Side-chain swaps in an antibody against a DUF4258 protein

The target, a DUF4258 domain-containing protein from Pseudomonadota: MNDANMQRIIRELAQKSENVFFEPHAKKRMRQRNITPTQVYACLRKGVIDEPAHENIRGNWKCTLRHQHAGDLVRLTAVIEKDENGDWIAVVTVF

The starting antibody Fv: VH: EVQLVESGGGLVQPGGSLRLSCAASGFDTEDSYAHWVRQAPGKGLEWVAEFSVSRGISYYADSVKGRFTISADTSKNTAYLQMNSLRAEDTAVYYCARLVPDFSNPNTVTEKDYWGQGTLVTVSS VL: DIQMTQSPSSLSASVGDRVTITCRASQSNVGSVAWYQQKPGKAPKLLIYSDSTLQSGVPSRFSGSRSGTDFTLTISSLQPEDFATYYCQQLGSTSFTFGQGTKVEIK

The predicted pose of the binder on its target:
Amino acid sequence: MNDANMQRIIRELAQKSENVFFEPHAKKRMRQRNITPTQVYACLRKGVIDEPAHENIRGNWKCTLRHQHAGDLVRLTAVIEKDENGDWIAVVTVF
Amino acid sequence: EVQLVESGGGLVQPGGSLRLSCAASGFDTEDSYAHWVRQAPGKGLEWVAEFSVSRGISYYADSVKGRFTISADTSKNTAYLQMNSLRAEDTAVYYCARLVPDFSNPNTVTEKDYWGQGTLVTVSS
Amino acid sequence: DIQMTQSPSSLSASVGDRVTITCRASQSNVGSVAWYQQKPGKAPKLLIYSDSTLQSGVPSRFSGSRSGTDFTLTISSLQPEDFATYYCQQLGSTSFTFGQGTKVEIK
């Protein structure tokens, strides 16, 4: 998978909030940085790849995205997870 | 420093039950995955189960479905494997393995794969 | 569960030899493959994940490749410390099946 395809898949999945899961560490970082779920969804839907897509040890595709709007920079790590019901996004952390 | 310590192995009769523990330290267990992998004496590795701690979702190998339950207690940083209706073919060294995210780099997240030393389960009359 | 058929089951080789171990998946929808090394009495050690990505600290003489449902681990120049059993593992979404192993004996 390349960066363009990764970004396209993330944007498609992120259109529905049910396809996005916030990992506990990401929630902690969001509180620390005062970053809202709305800003995270904007990063998933409109952001650009900051760290190139690559597979993690579990075999899932991972990248880092960034997006800046109204003076706030959001950088996050997203992983595309799979199960028998389809694909979804795990937000692993916010930087 | 990450450490994994398995416990709870031992000798048990067929049809019996045993609970294995995997106590973890040195990382936040709520963001990790727990795996159990077993190896019968003189045999190869067999994946047994995976648990996603953050999701509370588990998957099992066909050979153990309905008999084994994987779980975790984040307040104790411990993963468990409850084994019921044990059979002679369940005799093995049971390894706990954890896939752990590393959040220390401000630009990326990497993953580390950690294994315990194994605990022996013997199912015999 | 996807079956991983590993070959050979064992081999003997000399220090300096090139060693090739293969795994074949039973289905075309196999995910990525990891390779592990295990020495007697020890837990397995991850060598390669995502078919060809070397884990940190693993010597560059180890490499992995994929062609369709065939996966290969290569040791370019066998060393005495490479005496071990090697396993492939497929990483699906709901199952994580190991091959049966390849024992490498050093002459």

The site spans a helix carrying P24, H25 and K28, a loop carrying I57 and R58, and strands that present both charged residues (E51, E55, K62, E81) and hydrophobic ones (F21, W88, V92). Target residues have no prefix. Antibody residues are marked H: (heavy) or L: (light) and numbered sequentially along each chain.

Every structure and binding outcome here is computed, and none is measured. Each design is built on the best so far, the incumbent, and compared with it.

Problem: Describe the predicted binding consequence of H:E30D, in CDR-H1.

Solution: None. The glutamate rests against P24 and forms a salt bridge with K28. The shorter aspartate keeps the P24 contact but loses the bridge, and H:D28 loses its own bridge to K28. These charge pairs seem to contribute little. The starting design remains the incumbent.

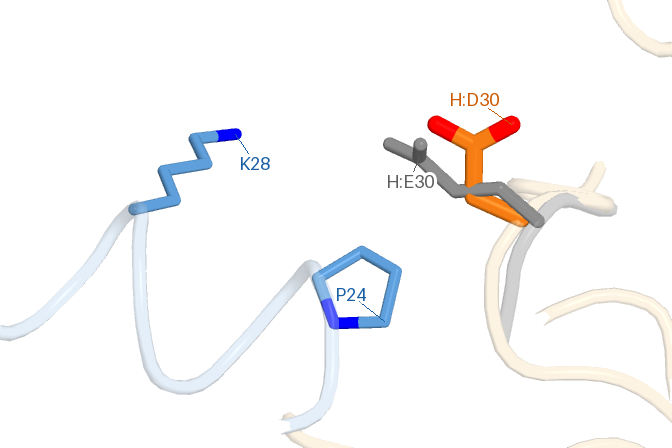
H:E30D beside P24 and K28, with the old side chain in gray, the new one in orange and target residues in blue. The close-ups each come from a single predicted structure, whose polar contacts are dashed; the text counts only contacts that most of the models share.

Problem: Which direction does predicted affinity move with H:D28Q, in CDR-H1?

Solution: Nowhere; it stays about level. Neutral glutamine gives up the salt bridge with K28 and finds no lasting partner, while the H:E30 bridge also disappears. Pairing with K28 again looks optional, perhaps because water competes well for exposed charges. The swap is not kept.

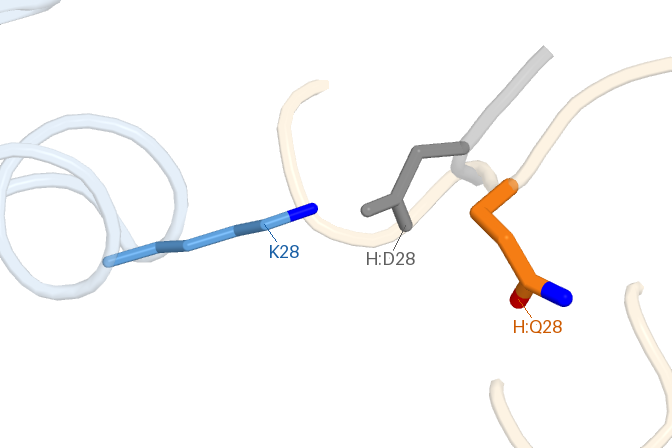
H:D28Q with target residue K28.

Problem: Summarise the predicted binding consequence of H:F103I, in CDR-H3.

Solution: Greatly reduced binding. The phenylalanine lies against H25, V92 and T93; with isoleucine, the complex cannot be modelled reliably. Both are hydrophobic, so the likely issue is shape: a smaller, branched side chain cannot cover the same surface as a flat ring. H:F103 stays.

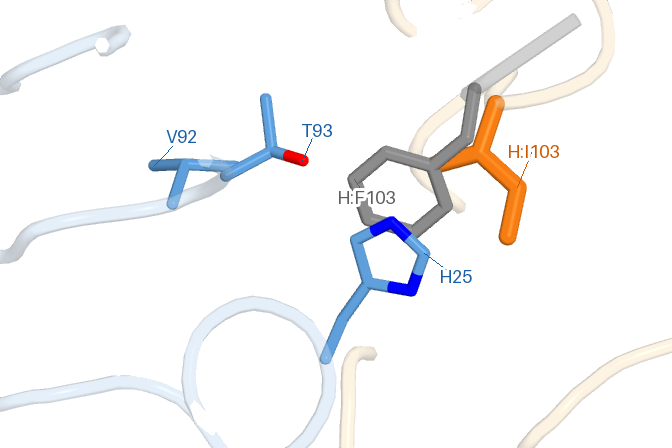
H:F103I with H25, V92 and T93.

Problem: How is modelled binding affected by L:Y49D, in the light-chain framework?

Solution: Very negatively. The tyrosine sits against N56 and I57, and the variant has no dependable binding pose. Aspartate removes a broad aromatic surface and brings a charge beside hydrophobic I57, either of which could be costly. The incumbent stands.

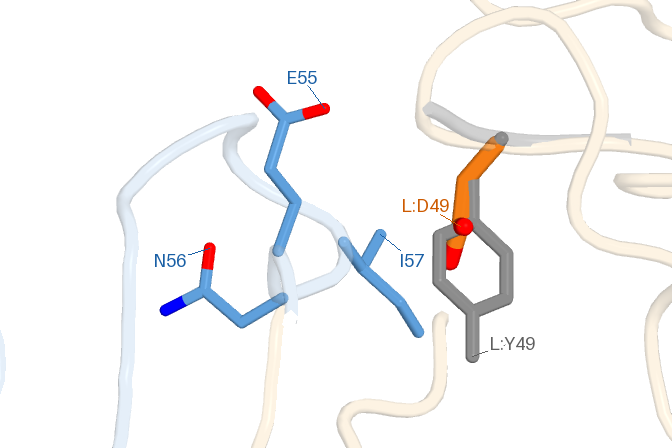
L:Y49D laid onto the earlier design's pose, with E55, N56 and I57.

Problem: Is H:E111T, in CDR-H3, predicted to harm binding?

Solution: No, it is likely neutral. Threonine keeps the glutamate's contact with I57 but drops its salt bridge to K62. Elsewhere, L:L91 meets G59 and L:F96 meets R58, while the K28 bridges and the hydrogen bond from H:Y33 to R58 vanish. Either these shifts balance or the lost bonds matter little. The swap is set aside.

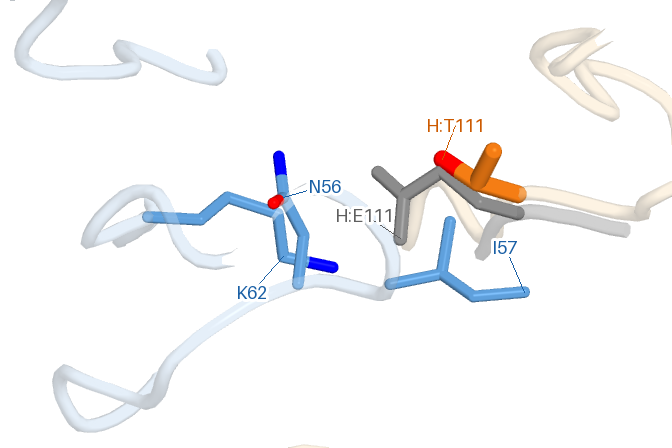
H:E111T with N56, I57 and K62.

Problem: How should H:E111D rank against the incumbent in predicted binding?

Solution: About level. Aspartate retains the charge and the I57 contact, yet it too loses the K62 bridge, and H:V109 slips off V92. Both replacements at this position suggest that the bridge is dispensable. H:E111 stays.

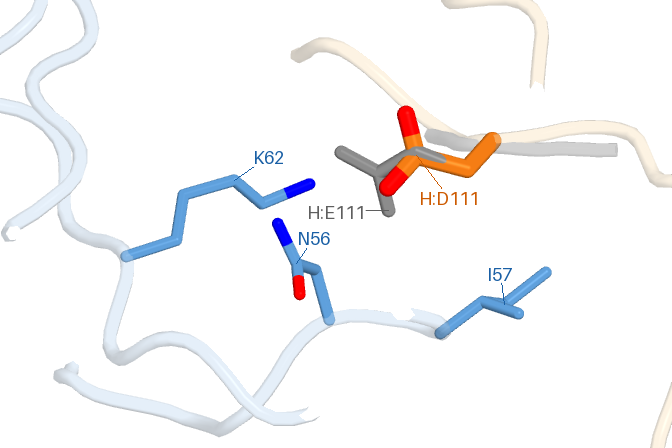
H:E111D with N56, I57 and K62.

Problem: Describe briefly the predicted consequence of pairing H:N105W, in CDR-H3, with L:Y49L.

Solution: A steep decline. In the incumbent, H:N105 only grazes F95, while L:Y49 covers N56 and I57. The double variant yields no trustworthy pose. Losing the tyrosine ring would fit the L:Y49D result, but the bulky tryptophan could also be responsible. Neither swap is kept.

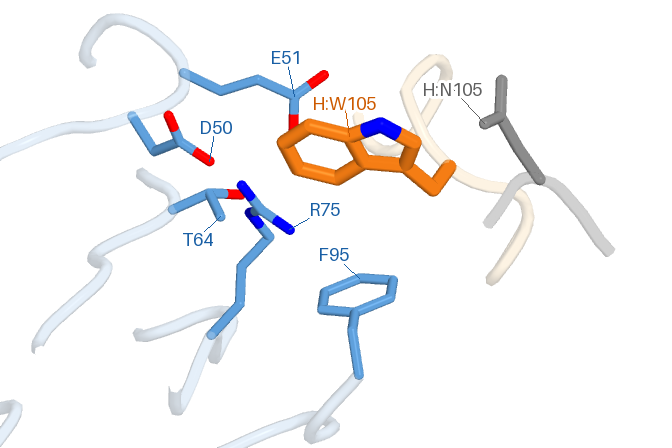
H:N105W with D50, E51, T64, R75 and F95.

Problem: Which way does predicted affinity move with H:T108M, in CDR-H3?

Solution: Hardly at all. The threonine hydrogen-bonds to E51. Methionine has no hydroxyl for that bond and merely brushes H54, T64 and F95, while H:E111 gains contact with N56. Extra hydrophobic length seems to offer little without a snug fit. The incumbent is unchanged.

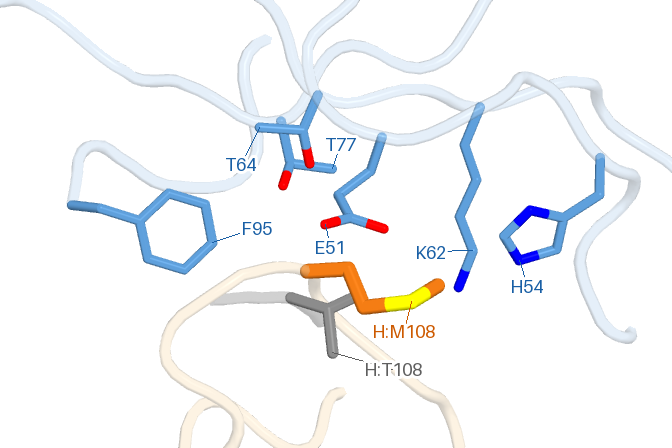
H:T108M with E51, H54, K62, T64, T77 and F95.

Problem: Summarise the predicted binding consequence of L:Q55G, in CDR-L2.

Solution: Essentially unaltered binding. Glutamine makes only glancing contact with I57, so glycine probably has little to lose. H:E111 gains contact with N56, while H:E30 loses its K28 bridge and H:Y33 its hydrogen bond to R58. The swap is not carried forward.

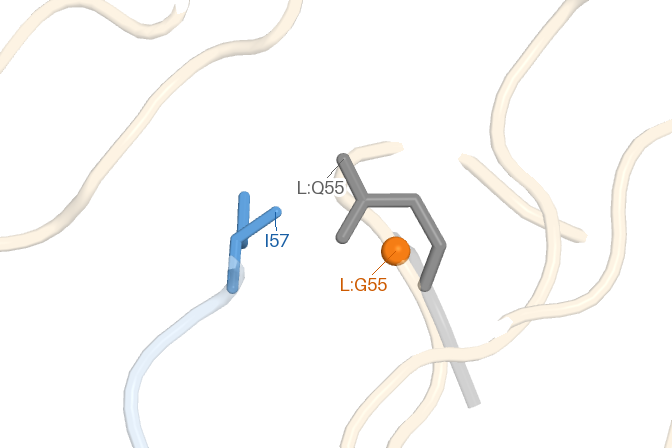
L:Q55G with target residue I57.

Problem: How is modelled binding affected by L:S93Y, in CDR-L3?

Solution: Positively. Serine touches K82, whereas tyrosine reaches both K82 and D83. The ring plausibly helps by covering more of this edge of the site, with a hydroxyl suited to polar surroundings. H:E111 also gains contact with N56, and H:Y33 loses its bond to R58. This design becomes the incumbent.

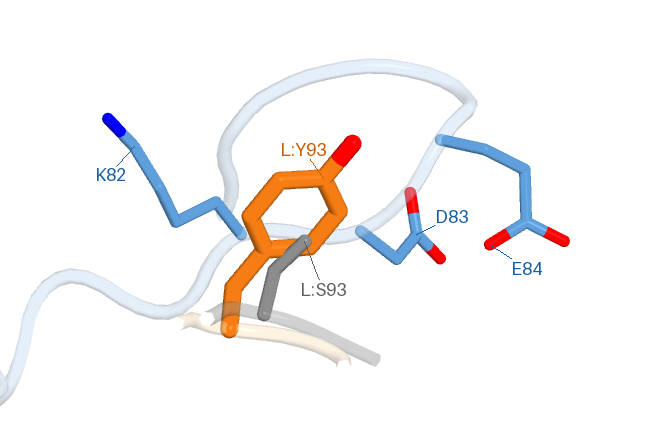
L:S93Y with K82, D83 and E84.

Problem: Is H:R55Y, in CDR-H2, predicted to harm binding?

Solution: Yes, severely. The arginine lies against F21 and W88, and with tyrosine no credible pose emerges. Arginine's flexible stem and flat, positive tip suit aromatic neighbours, and a rigid, neutral ring apparently cannot stand in. H:R55 stays.

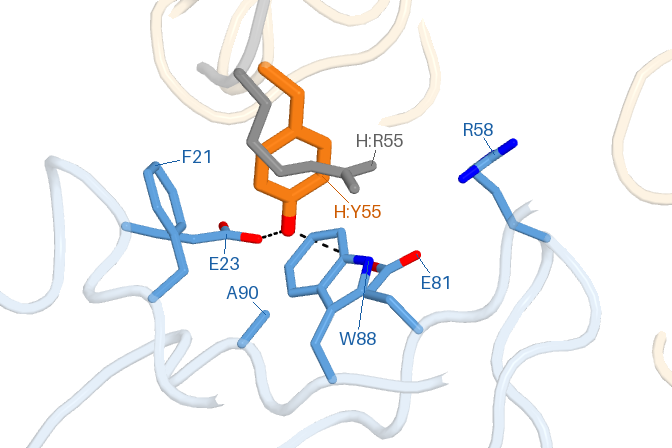
H:R55Y with F21, E23, R58, E81, W88 and A90.

Problem: How should H:S54L with H:R55S, both in CDR-H2, rank in predicted binding?

Solution: Far below the incumbent. H:S54 hydrogen-bonds to E23 and touches P24, beside the arginine's contacts with F21 and W88. The variant's placement is too uncertain to read new contacts. Leucine lacks the hydroxyl and serine lacks arginine's reach, so either swap could be at fault, though losing arginine fits the H:R55Y result. Both are discarded.

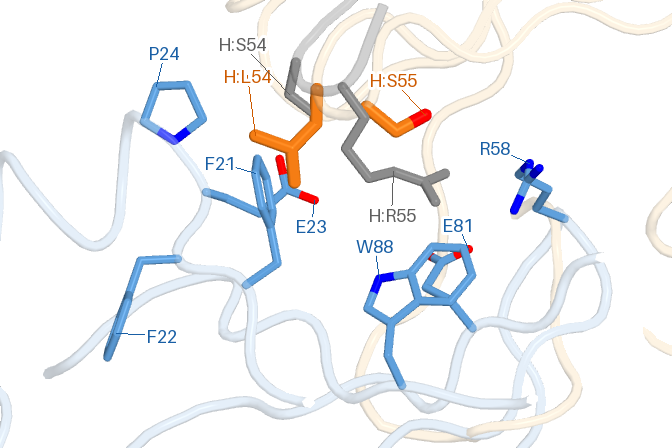
H:S54L and H:R55S laid onto the earlier design's pose, with F21, E23, P24, E81 and W88.

Problem: Describe the predicted consequence of H:D31E, in CDR-H1, together with H:T108M.

Solution: Decline. Like the aspartate, H:E31 touches P24 and H25, hydrogen-bonds to the H25 backbone and holds a negative charge near E23. H:M108 trades the E51 hydrogen bond for faint contact with E51 and F95. Since H:T108M was neutral on the starting design, suspicion falls on the longer acid or the combination, but the contacts do not settle it. Neither swap is kept.

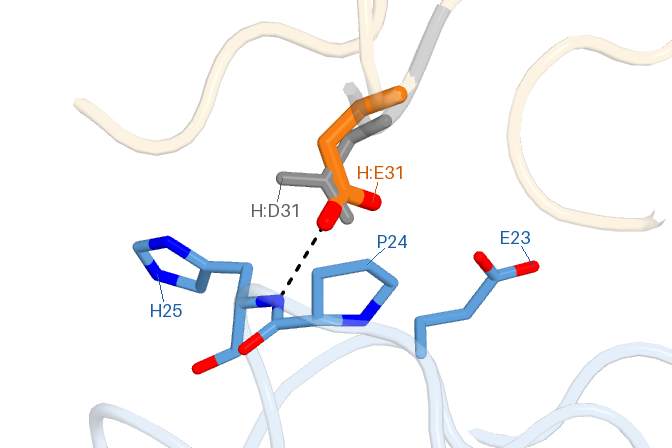
H:D31E with E23, P24 and H25.

Problem: Which direction does predicted affinity move with H:S52R, in CDR-H2?

Solution: Sharply upward. Serine has no steady partner on the target, while arginine forms salt bridges with E23 and E81. A long, positive side chain reaching an acidic patch is the likely explanation. H:Y33 also gains a hydrogen bond to N60, and L:L91 leaves R58. The new incumbent carries H:S52R and L:S93Y.

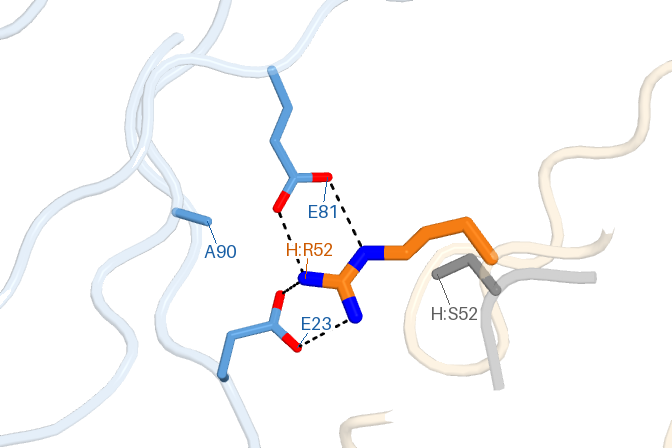
H:S52R with E23, E81 and A90.

Problem: Summarise the predicted binding consequence of H:D31Y together with the reversion L:Y93S.

Solution: Enhanced binding. H:Y31 only skims E23, giving up the aspartate's contacts with P24 and H25 but removing a negative charge near E23. H:E30 now touches and hydrogen-bonds to H25, and H:S32 bonds to E23. L:S93 keeps K82 but loses the tyrosine's D83 contact and the hydrogen bonds it had acquired to the D83 and E84 backbone. H:R52 loses its salt bridges, and H:S54 its contact with F21. Relief of charge repulsion may explain the gain, but neither swap is tested alone here. Both are carried forward.

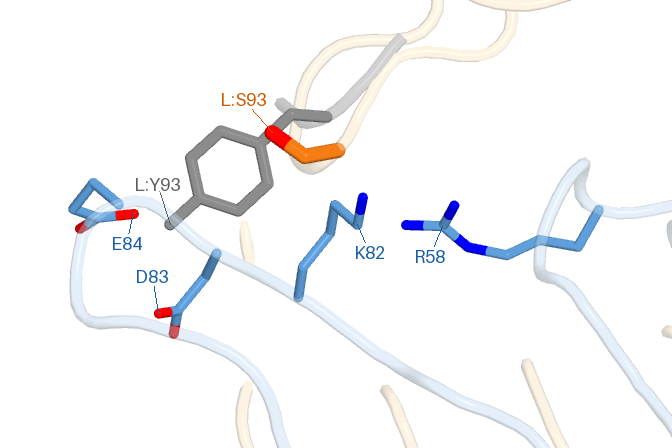
L:Y93S with R58, K82, D83 and E84.

This design is the best overall, with a confidently modelled interface and far better predicted binding than the start, from which it differs by H:D31Y and H:S52R: VH: EVQLVESGGGLVQPGGSLRLSCAASGFDTEYSYAHWVRQAPGKGLEWVAEFRVSRGISYYADSVKGRFTISADTSKNTAYLQMNSLRAEDTAVYYCARLVPDFSNPNTVTEKDYWGQGTLVTVSS VL: DIQMTQSPSSLSASVGDRVTITCRASQSNVGSVAWYQQKPGKAPKLLIYSDSTLQSGVPSRFSGSRSGTDFTLTISSLQPEDFATYYCQQLGSTSFTFGQGTKVEIK

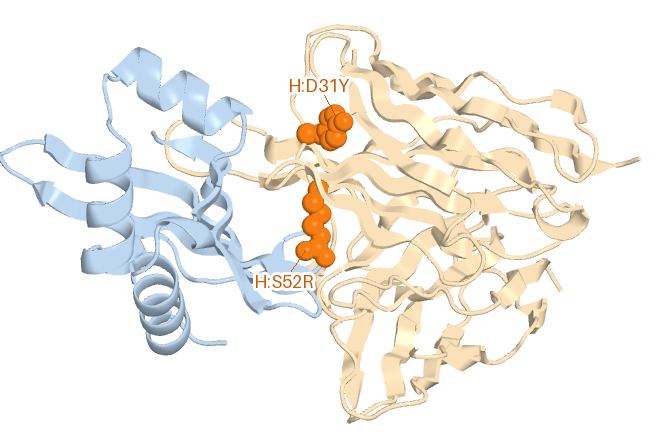
The whole final complex, with the target in pale blue, the antibody in pale orange and side chains that differ from the start as orange spheres.

What does this target want? The predictions favor an aromatic ring at H:103 against H25, V92 and T93, tyrosine at L:49 against N56 and I57, and arginine at H:55 against F21 and W88. Avoid shrinking those rings or replacing that arginine.

Around acidic E23 and E81, they favor arginine at H:52 and, less certainly, a neutral residue over an acid at H:31. In the final model, H:R52 lies against W88 and bonds to the K82 backbone despite the like charge of nearby R58, so its value may extend beyond salt bridges. Tyrosine at L:93 helps in one setting but is optional, as are the bridges to K28 and K62 and the hydrogen bond to E51.